Side-chain substitutions in a nanobody directed at SecB

The target was the protein export chaperone SecB from Alteromonadales.

Target sequence: MDRWNNLKSHFEQDDSLRDIIVTSESRDSWELFFAALQSAEYSHAFTHGGNIATLPDSIDSIWKLQNDAPTLLSVQVGELLVNCHFFKSYEIEFDIDPKDINSKTDFVVLFNFLSWLNKSIKSSVVLTHENSREEVILSIE

Starting nanobody (VHH), numbered sequentially along the chain: QLQLVESGGGLVQAGGSMRLSCAASRNIANDPVGWHRQAPGKQRELVAKITVVKTSYADSVKGRFTISRDNTKNTVYLQMNSLKVEDTAVYYCAAKPPGTVLYYWGQGTQVTVSS

A model of the two together, with the target as the first chain:
């Protein structure tokens, strides 16, 4: 079964992003993610108030930084720029622009990243339409 | 809400160099920024892009053009070396704020390369 052909309509360009949600019962998921990212081949950059900064090793440290300026973690996944936001203790949220998913090759790169998240964090990974948890495009585990 | 102003264009002889500037109304370090160009009768094309993670270039300009950023001045640059007549175009910068699909565009600056 060709998964790309079944899903490609979900990546048609519109005025919205797509969300990647990693949900865990434990705050340890953030620390697992940061540790996995440190050893991964995905280039990334953390910013605080628009300035490049060292990614802290704990979510609590990031929330303290957020008190006085916005934070963002950007991860390069092939040609895809994946933005990670620091909203919740038990959930890691990313967004992507569907403009960047135009082929089976692009989709495989995205799928491999979702699989890497699932394995690294040991938690379910769901790709959804923007701000629409019930509009699931793909789930892993 | 984001304003971009290009400058630095003009007339230059083939083989010459020119640096374009894109000044932003706020810090754009987190915004992917691209230089695009449009020659008469042609579609607008991306020639260089800078993100917080990497830079990239169209094949036609690799090795000749360099995109860079000075975040203290909220400015992105395009250094253009070994210019060719084919590089003649209006050059635009565009930025895409995180968390949106919207692009903000400058008004453009003309680059003319004479033989």
């Amino acid at each position: 079964m060709d998964r790309w052909n079944n899903l490609k309509s979900h990546f048609e360009q519109d005025d919205s992003l797509r969300d990647i949600i990693v949900t865990s019962e434990s705050r340890d998921s953030w620390e697992l993610f940061f540790a996995a990212l440190q050893s991964a081949e995905y280039s990334h950059a953390f910013t605080h108030g628009g300035n490049i900064a060292t990614l802290p090793d704990s979510i609590d440290s990031i929330w303290k930084l957020q008190n006085d300026a916005p934070t963002l973690l950007s991860v390069q996944v092939g040609e895809l720029l994946v933005n990670c936001h620091f909203f919740k203790s038990y959930e890691i949220e990313f967004d992507i622009d569907p403009k960047d998913i135009n082929s089976k090759t692009d989709f495989v790169v995205l799928f491999n990243f979702l699989s890497w998240l699932n394995k690294s964090i040991k938690s379910s990974v769901v790709l959804t339409h923007e701000n629409s948890r019930e509009e699931v495009i793909l789930s892993i585990e | 809400q984001l304003q971009l102003v290009e400058s630095g264009g003009g007339l230059v002889q083939a083989g010459g160099s020119m640096r374009l500037s894109c000044a932003a109304s706020r810090n754009i370090a987190n915004d992917p920024v691209g230089w695009h160009r449009q020659a008469p009768g042609k579609q607008r094309e991306l020639v260089a892009k800078i993100t917080v993670v990497k830079t990239s270039y169209a094949d036609s300009v690799k090795g000749r053009f360099t995109i860079s950023r000075d975040n203290t001045k909220n400015t992105v640059y395009l250094q253009m070396n070994s210019l060719k007549v084919e590089d003649t175009a209006v050059y635009y910068c565009a930025a895409k704020p995180p968390g949106t699909v919207l692009y903000y565009w400058g008004q453009g600056t003309q680059v003319t390369v004479s033989s």

All structures and outcomes below were predicted by a model, and none was checked by experiment.

1. The first variant combined N27S in CDR1 with Y103F in CDR3 and was disfavored by the calculation. One substitution shortened a polar side chain, and the other removed a phenolic hydroxyl. Neither this variant nor the starting nanobody could be placed reliably on SecB, so no contacts explained the difference. The starting design remained the current lead.

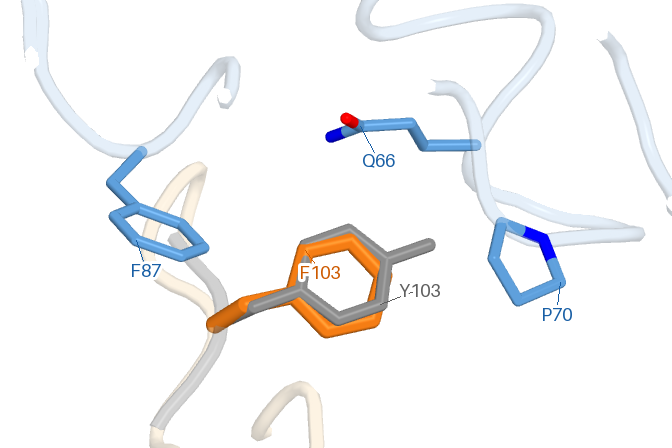
Y103F near target Q66, P70 and F87, with the earlier binder laid onto the new pose, the old side chain in gray, the new one in orange and target residues in blue. Dashes in these pictures mark polar contacts in a single prediction; the discussion ignores those that don't recur across predictions.

2. With P32V in CDR1, the nanobody became far more likely to bind, by the model. A well-defined complex emerged, although V32 only grazed target L81. So marginal a contact suggested an indirect effect: replacing proline frees the backbone and restores its amide hydrogen, which may have let the loop adopt a suitable shape. This variant became the current lead.

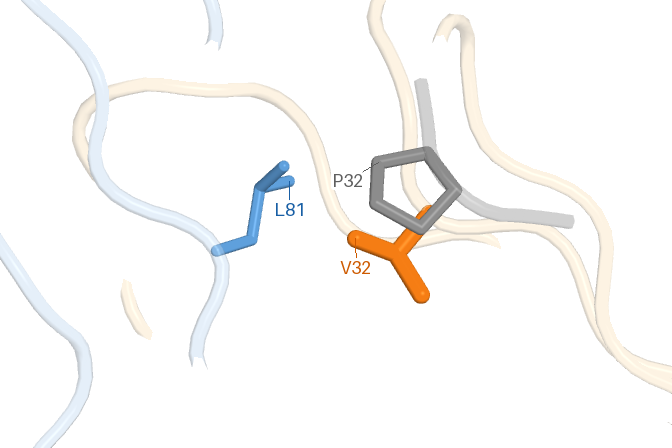
P32V beside target L81.

3. The modelled interface deteriorated with N30L in CDR1. Asparagine had hydrogen-bonded to target T47 while resting against T47 and L72; leucine, unable to form that bond, lay against T47 and G50. In CDR2, binder V52 left target I52, and binder V53 moved from target A45 to S43. The polar contact may therefore have helped position both loops, and N30 was retained.

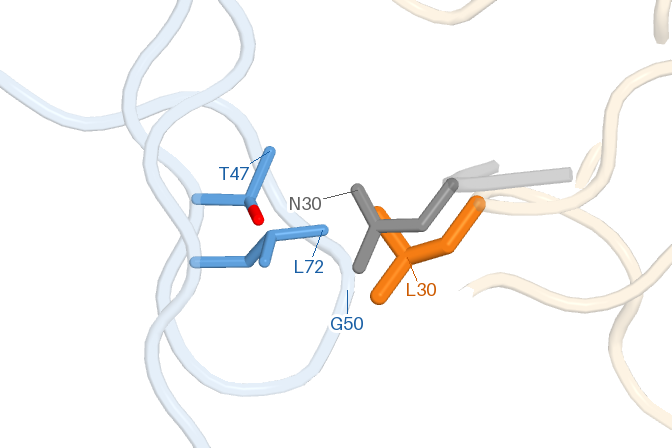
N30L with target T47, G50 and L72.

4. Pairing V52L in CDR2 with K96H in CDR3 was strongly disfavored by the calculation. In the current lead, V52 lay against target A45 and I52, and K96 formed a salt bridge with target D97. The variant had no dependable binding geometry. Crowding by leucine or loss of charge with the mostly neutral histidine could have been responsible, but their effects were not separated. Neither was kept.

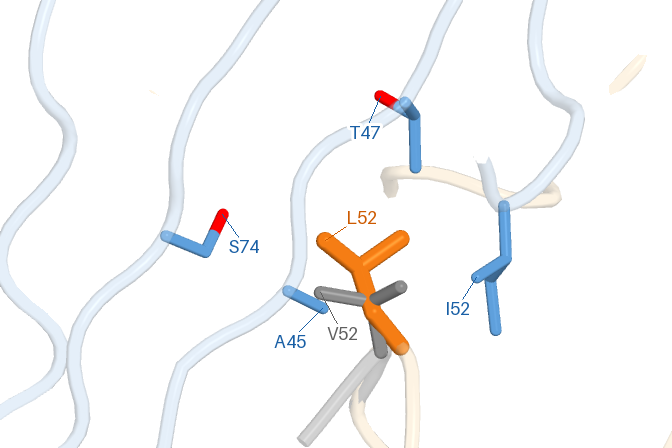
V52L among target A45, T47, I52 and S74, with the variant laid onto the earlier design's pose.

5. The CDR1 variant A29Q was expected to be a much weaker binder. Alanine had fitted against target G50, whereas glutamine only brushed G50, N51 and I52. Binder N30 also lost its packing with target L72, as did binder V52 with target I52. Glycine permits a close approach, which the longer side chain probably obstructed. The current lead kept A29.

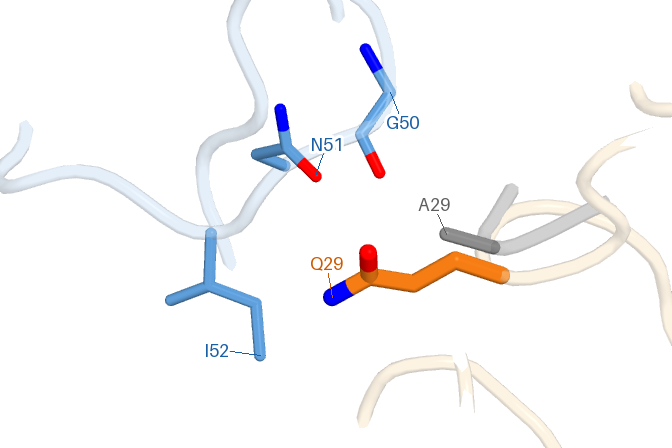
A29Q next to target G50, N51 and I52.

6. The adjacent CDR3 substitutions P98Y and G99R together improved the modelled interface. Tyrosine preserved proline's contact with target L72 and added H85. Glycine had skimmed target L17 and D95, while arginine reached lightly to L17, H85, F87 and E130. The wider coverage apparently outweighed the loss of a hydrogen bond from binder Y103 to target K99, though neither substitution could be credited alone. Both entered the current lead.

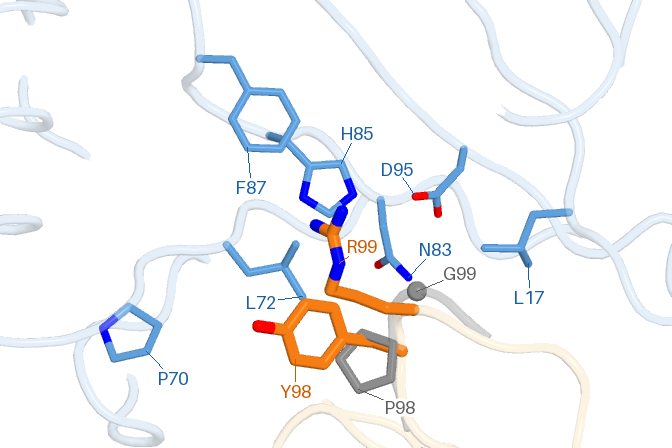
P98Y and G99R with target L17, L72, H85, F87 and D95.

7. V53Q in CDR2 made binding far less likely, by the model. Valine had nestled among the target strand residues H44, A45, S74 and Q76, and with glutamine the nanobody had no convincing placement. Despite its polar members, this patch seemed to suit a compact, branched hydrocarbon better than a flexible amide that is costly to strip of water. V53 stayed.

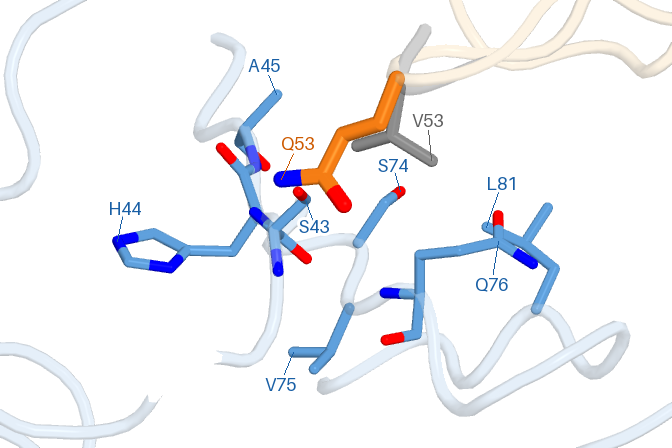
V53Q near target H44, A45, S74 and Q76, with the variant superimposed on the earlier design's pose.

8. The calculation disfavored N27Y in CDR1. Both side chains lay against target G50, so the aromatic ring gained no new partner, and binder N30 lost its packing with target T47. The extra bulk may have disturbed the neighboring part of the loop. The substitution was dropped.

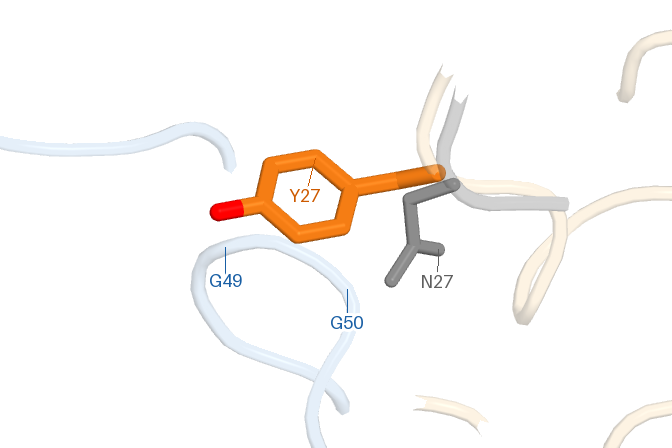
N27Y beside target G49 and G50.

9. A variant carrying K96Y and R99L, both in CDR3, was expected to bind far more weakly than the current lead. Its position on SecB was uncertain. The substitutions removed the lysine that paired with target D97 and the arginine that lay loosely near target L17, H85, F87 and E130. Losing positive charge beside acidic residues was a plausible cause, although the share of each change was unknown. Both were discarded.

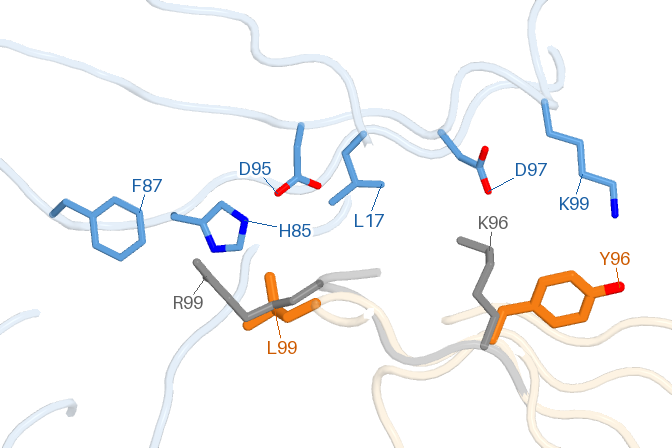
R99L and K96Y with target L17, H85, F87, D95 and D97, the variant being laid onto the earlier design's pose.

10. With V101L in CDR3, the modelled interface deteriorated sharply. Leucine met the same target residues as valine, namely D15, S16, L17 and D97, so the local contacts offered no explanation. Binder V53, however, shifted from target A45 to S43, suggesting that the larger side chain might have been accommodated by displacing the nanobody. V101 was retained.

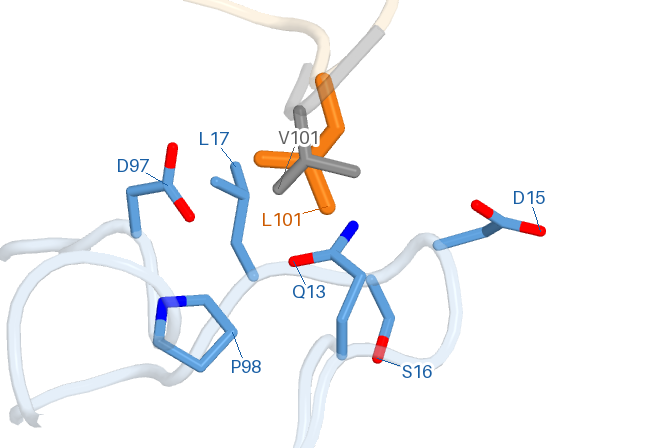
V101L among target D15, S16, L17 and D97.

11. N30D in CDR1 was heavily disfavored by the calculation. Aspartate kept the hydrogen bond to target T47 and the packing with T47 and L72, leaving the result unexplained by contacts. Because the two side chains are nearly identical in shape, a likely cost was partial burial of a negative charge beside a leucine, on a target already rich in acidic residues. The current lead was unchanged.

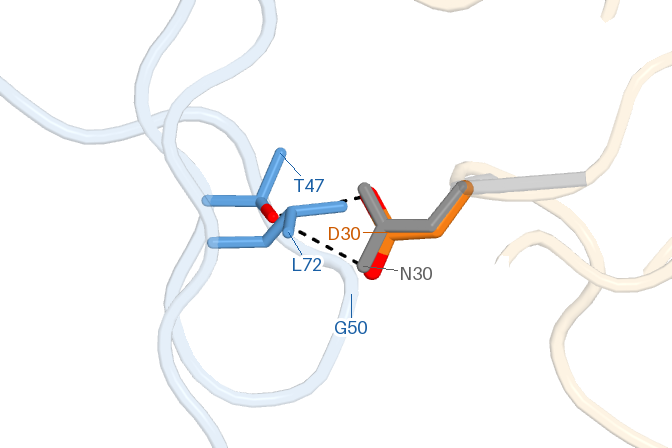
N30D with target T47, G50 and L72.

12. Combining A29S in CDR1 with T51F in CDR2 left the nanobody much less likely to bind, by the model. Alanine had rested on target G50 and threonine on target L81, but the variant gave no trustworthy complex for comparison. Either the added hydroxyl or the much larger ring could have spoiled a close fit. Neither substitution was carried forward.

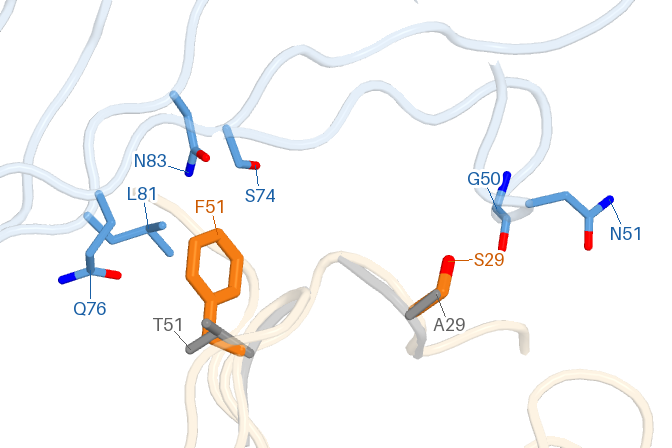
T51F and A29S near target G50, S74, Q76 and L81, with the variant overlaid on the earlier design's pose.

13. V101I in CDR3 was expected to give a weaker binder. Isoleucine maintained valine's packing with target D15 and L17 but lost that with S16 and D97. The penalty was milder than for leucine, perhaps because isoleucine shares valine's branching near the backbone. Both results suggested little room for an extra carbon, and valine stayed.

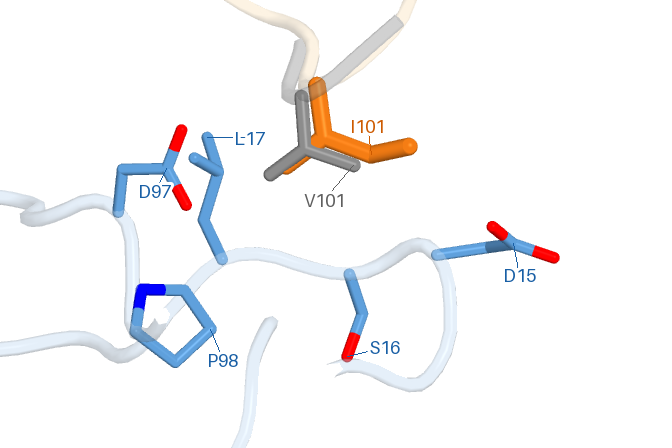
V101I beside target D15, S16, L17 and D97.

14. The CDR2 substitution V52Q caused the modelled interface to deteriorate. Glutamine contacted and hydrogen-bonded to target S74, giving up valine's nonpolar partners A45 and I52. Binder V53 also slid from target A45 to S43, and binder N30 lost its packing with target T47. The new hydrogen bond apparently did not repay the lost packing, and the variant was set aside.

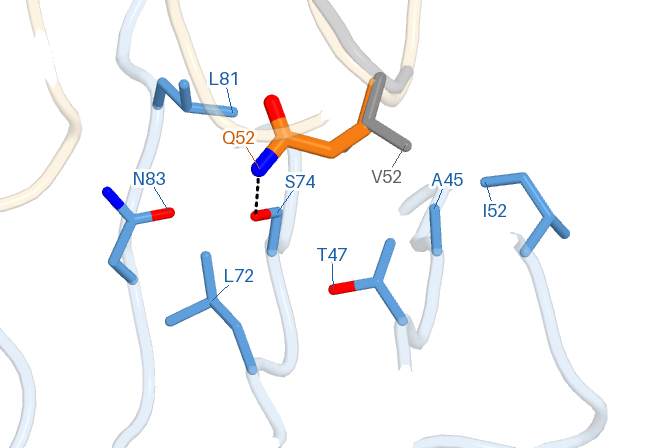
V52Q with target A45, T47, I52 and S74.

15. Y98T in CDR3 was favored by the calculation. Tyrosine had pressed against target L72 and H85, whereas threonine made only glancing contact with L72 and N83. Binder R99 now settled against target H85, so the smaller residue may have made room for its neighbor, whose flat guanidinium group is well suited to lying against rings. This variant became the current lead.

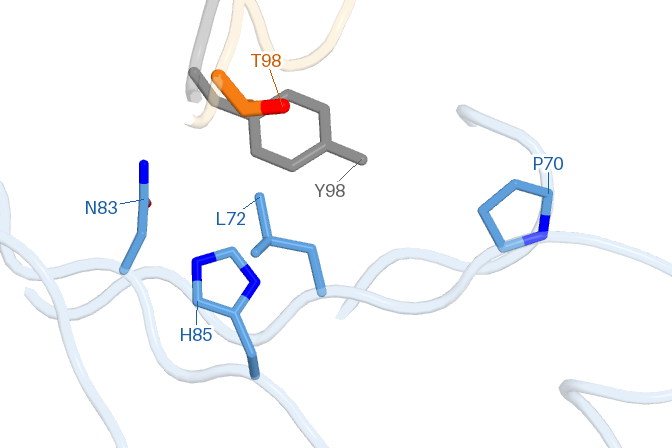
Y98T near target P70, L72, N83 and H85.

The best design overall was variant 15, which differed from the start by P32V, P98T and G99R. It had a confidently modelled interface and was expected to be a far stronger binder than the starting nanobody.

Its sequence: QLQLVESGGGLVQAGGSMRLSCAASRNIANDVVGWHRQAPGKQRELVAKITVVKTSYADSVKGRFTISRDNTKNTVYLQMNSLKVEDTAVYYCAAKPTRTVLYYWGQGTQVTVSS

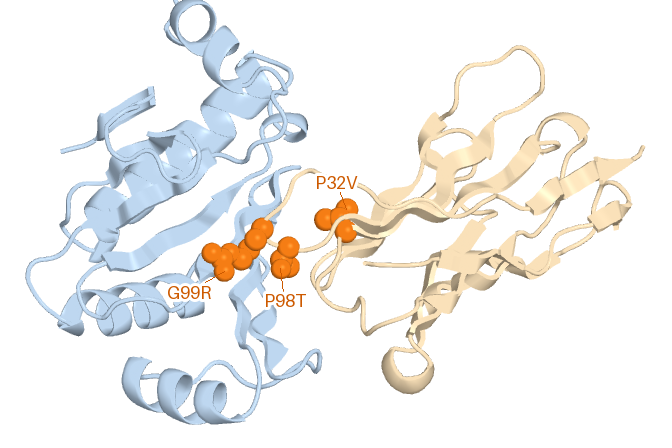
The whole final complex, with the target in pale blue, the binder in pale orange and side chains that differ from the start as orange spheres.

Taken together, the predictions favored compact side chains fitted closely to SecB. Binder V52 covered target A45 and I52, binder V53 occupied the strand surface at target H44, A45, S74 and Q76, and binder V101 fitted against target D15, S16, L17 and D97. Binder T51 added contact with target L81. In CDR1, the preferred arrangement was a small A29 against target G50, a neutral amide at position 30 hydrogen-bonded to target T47, and valine in place of proline at position 32.

Positive residues complemented this packing. Binder K96 paired with target D97 and binder K54 with target E79, while binder R99 lay against target H85 and F87, with threonine preferred to tyrosine beside it at position 98. The case for these charges was less direct, since K54 was never varied and positions 96 and 99 changed only in double substitutions. The predictions argued against enlarging binder residues 27, 29 or 101, putting glutamine at 52 or 53, or replacing the amide at 30 with a hydrocarbon or a negative charge.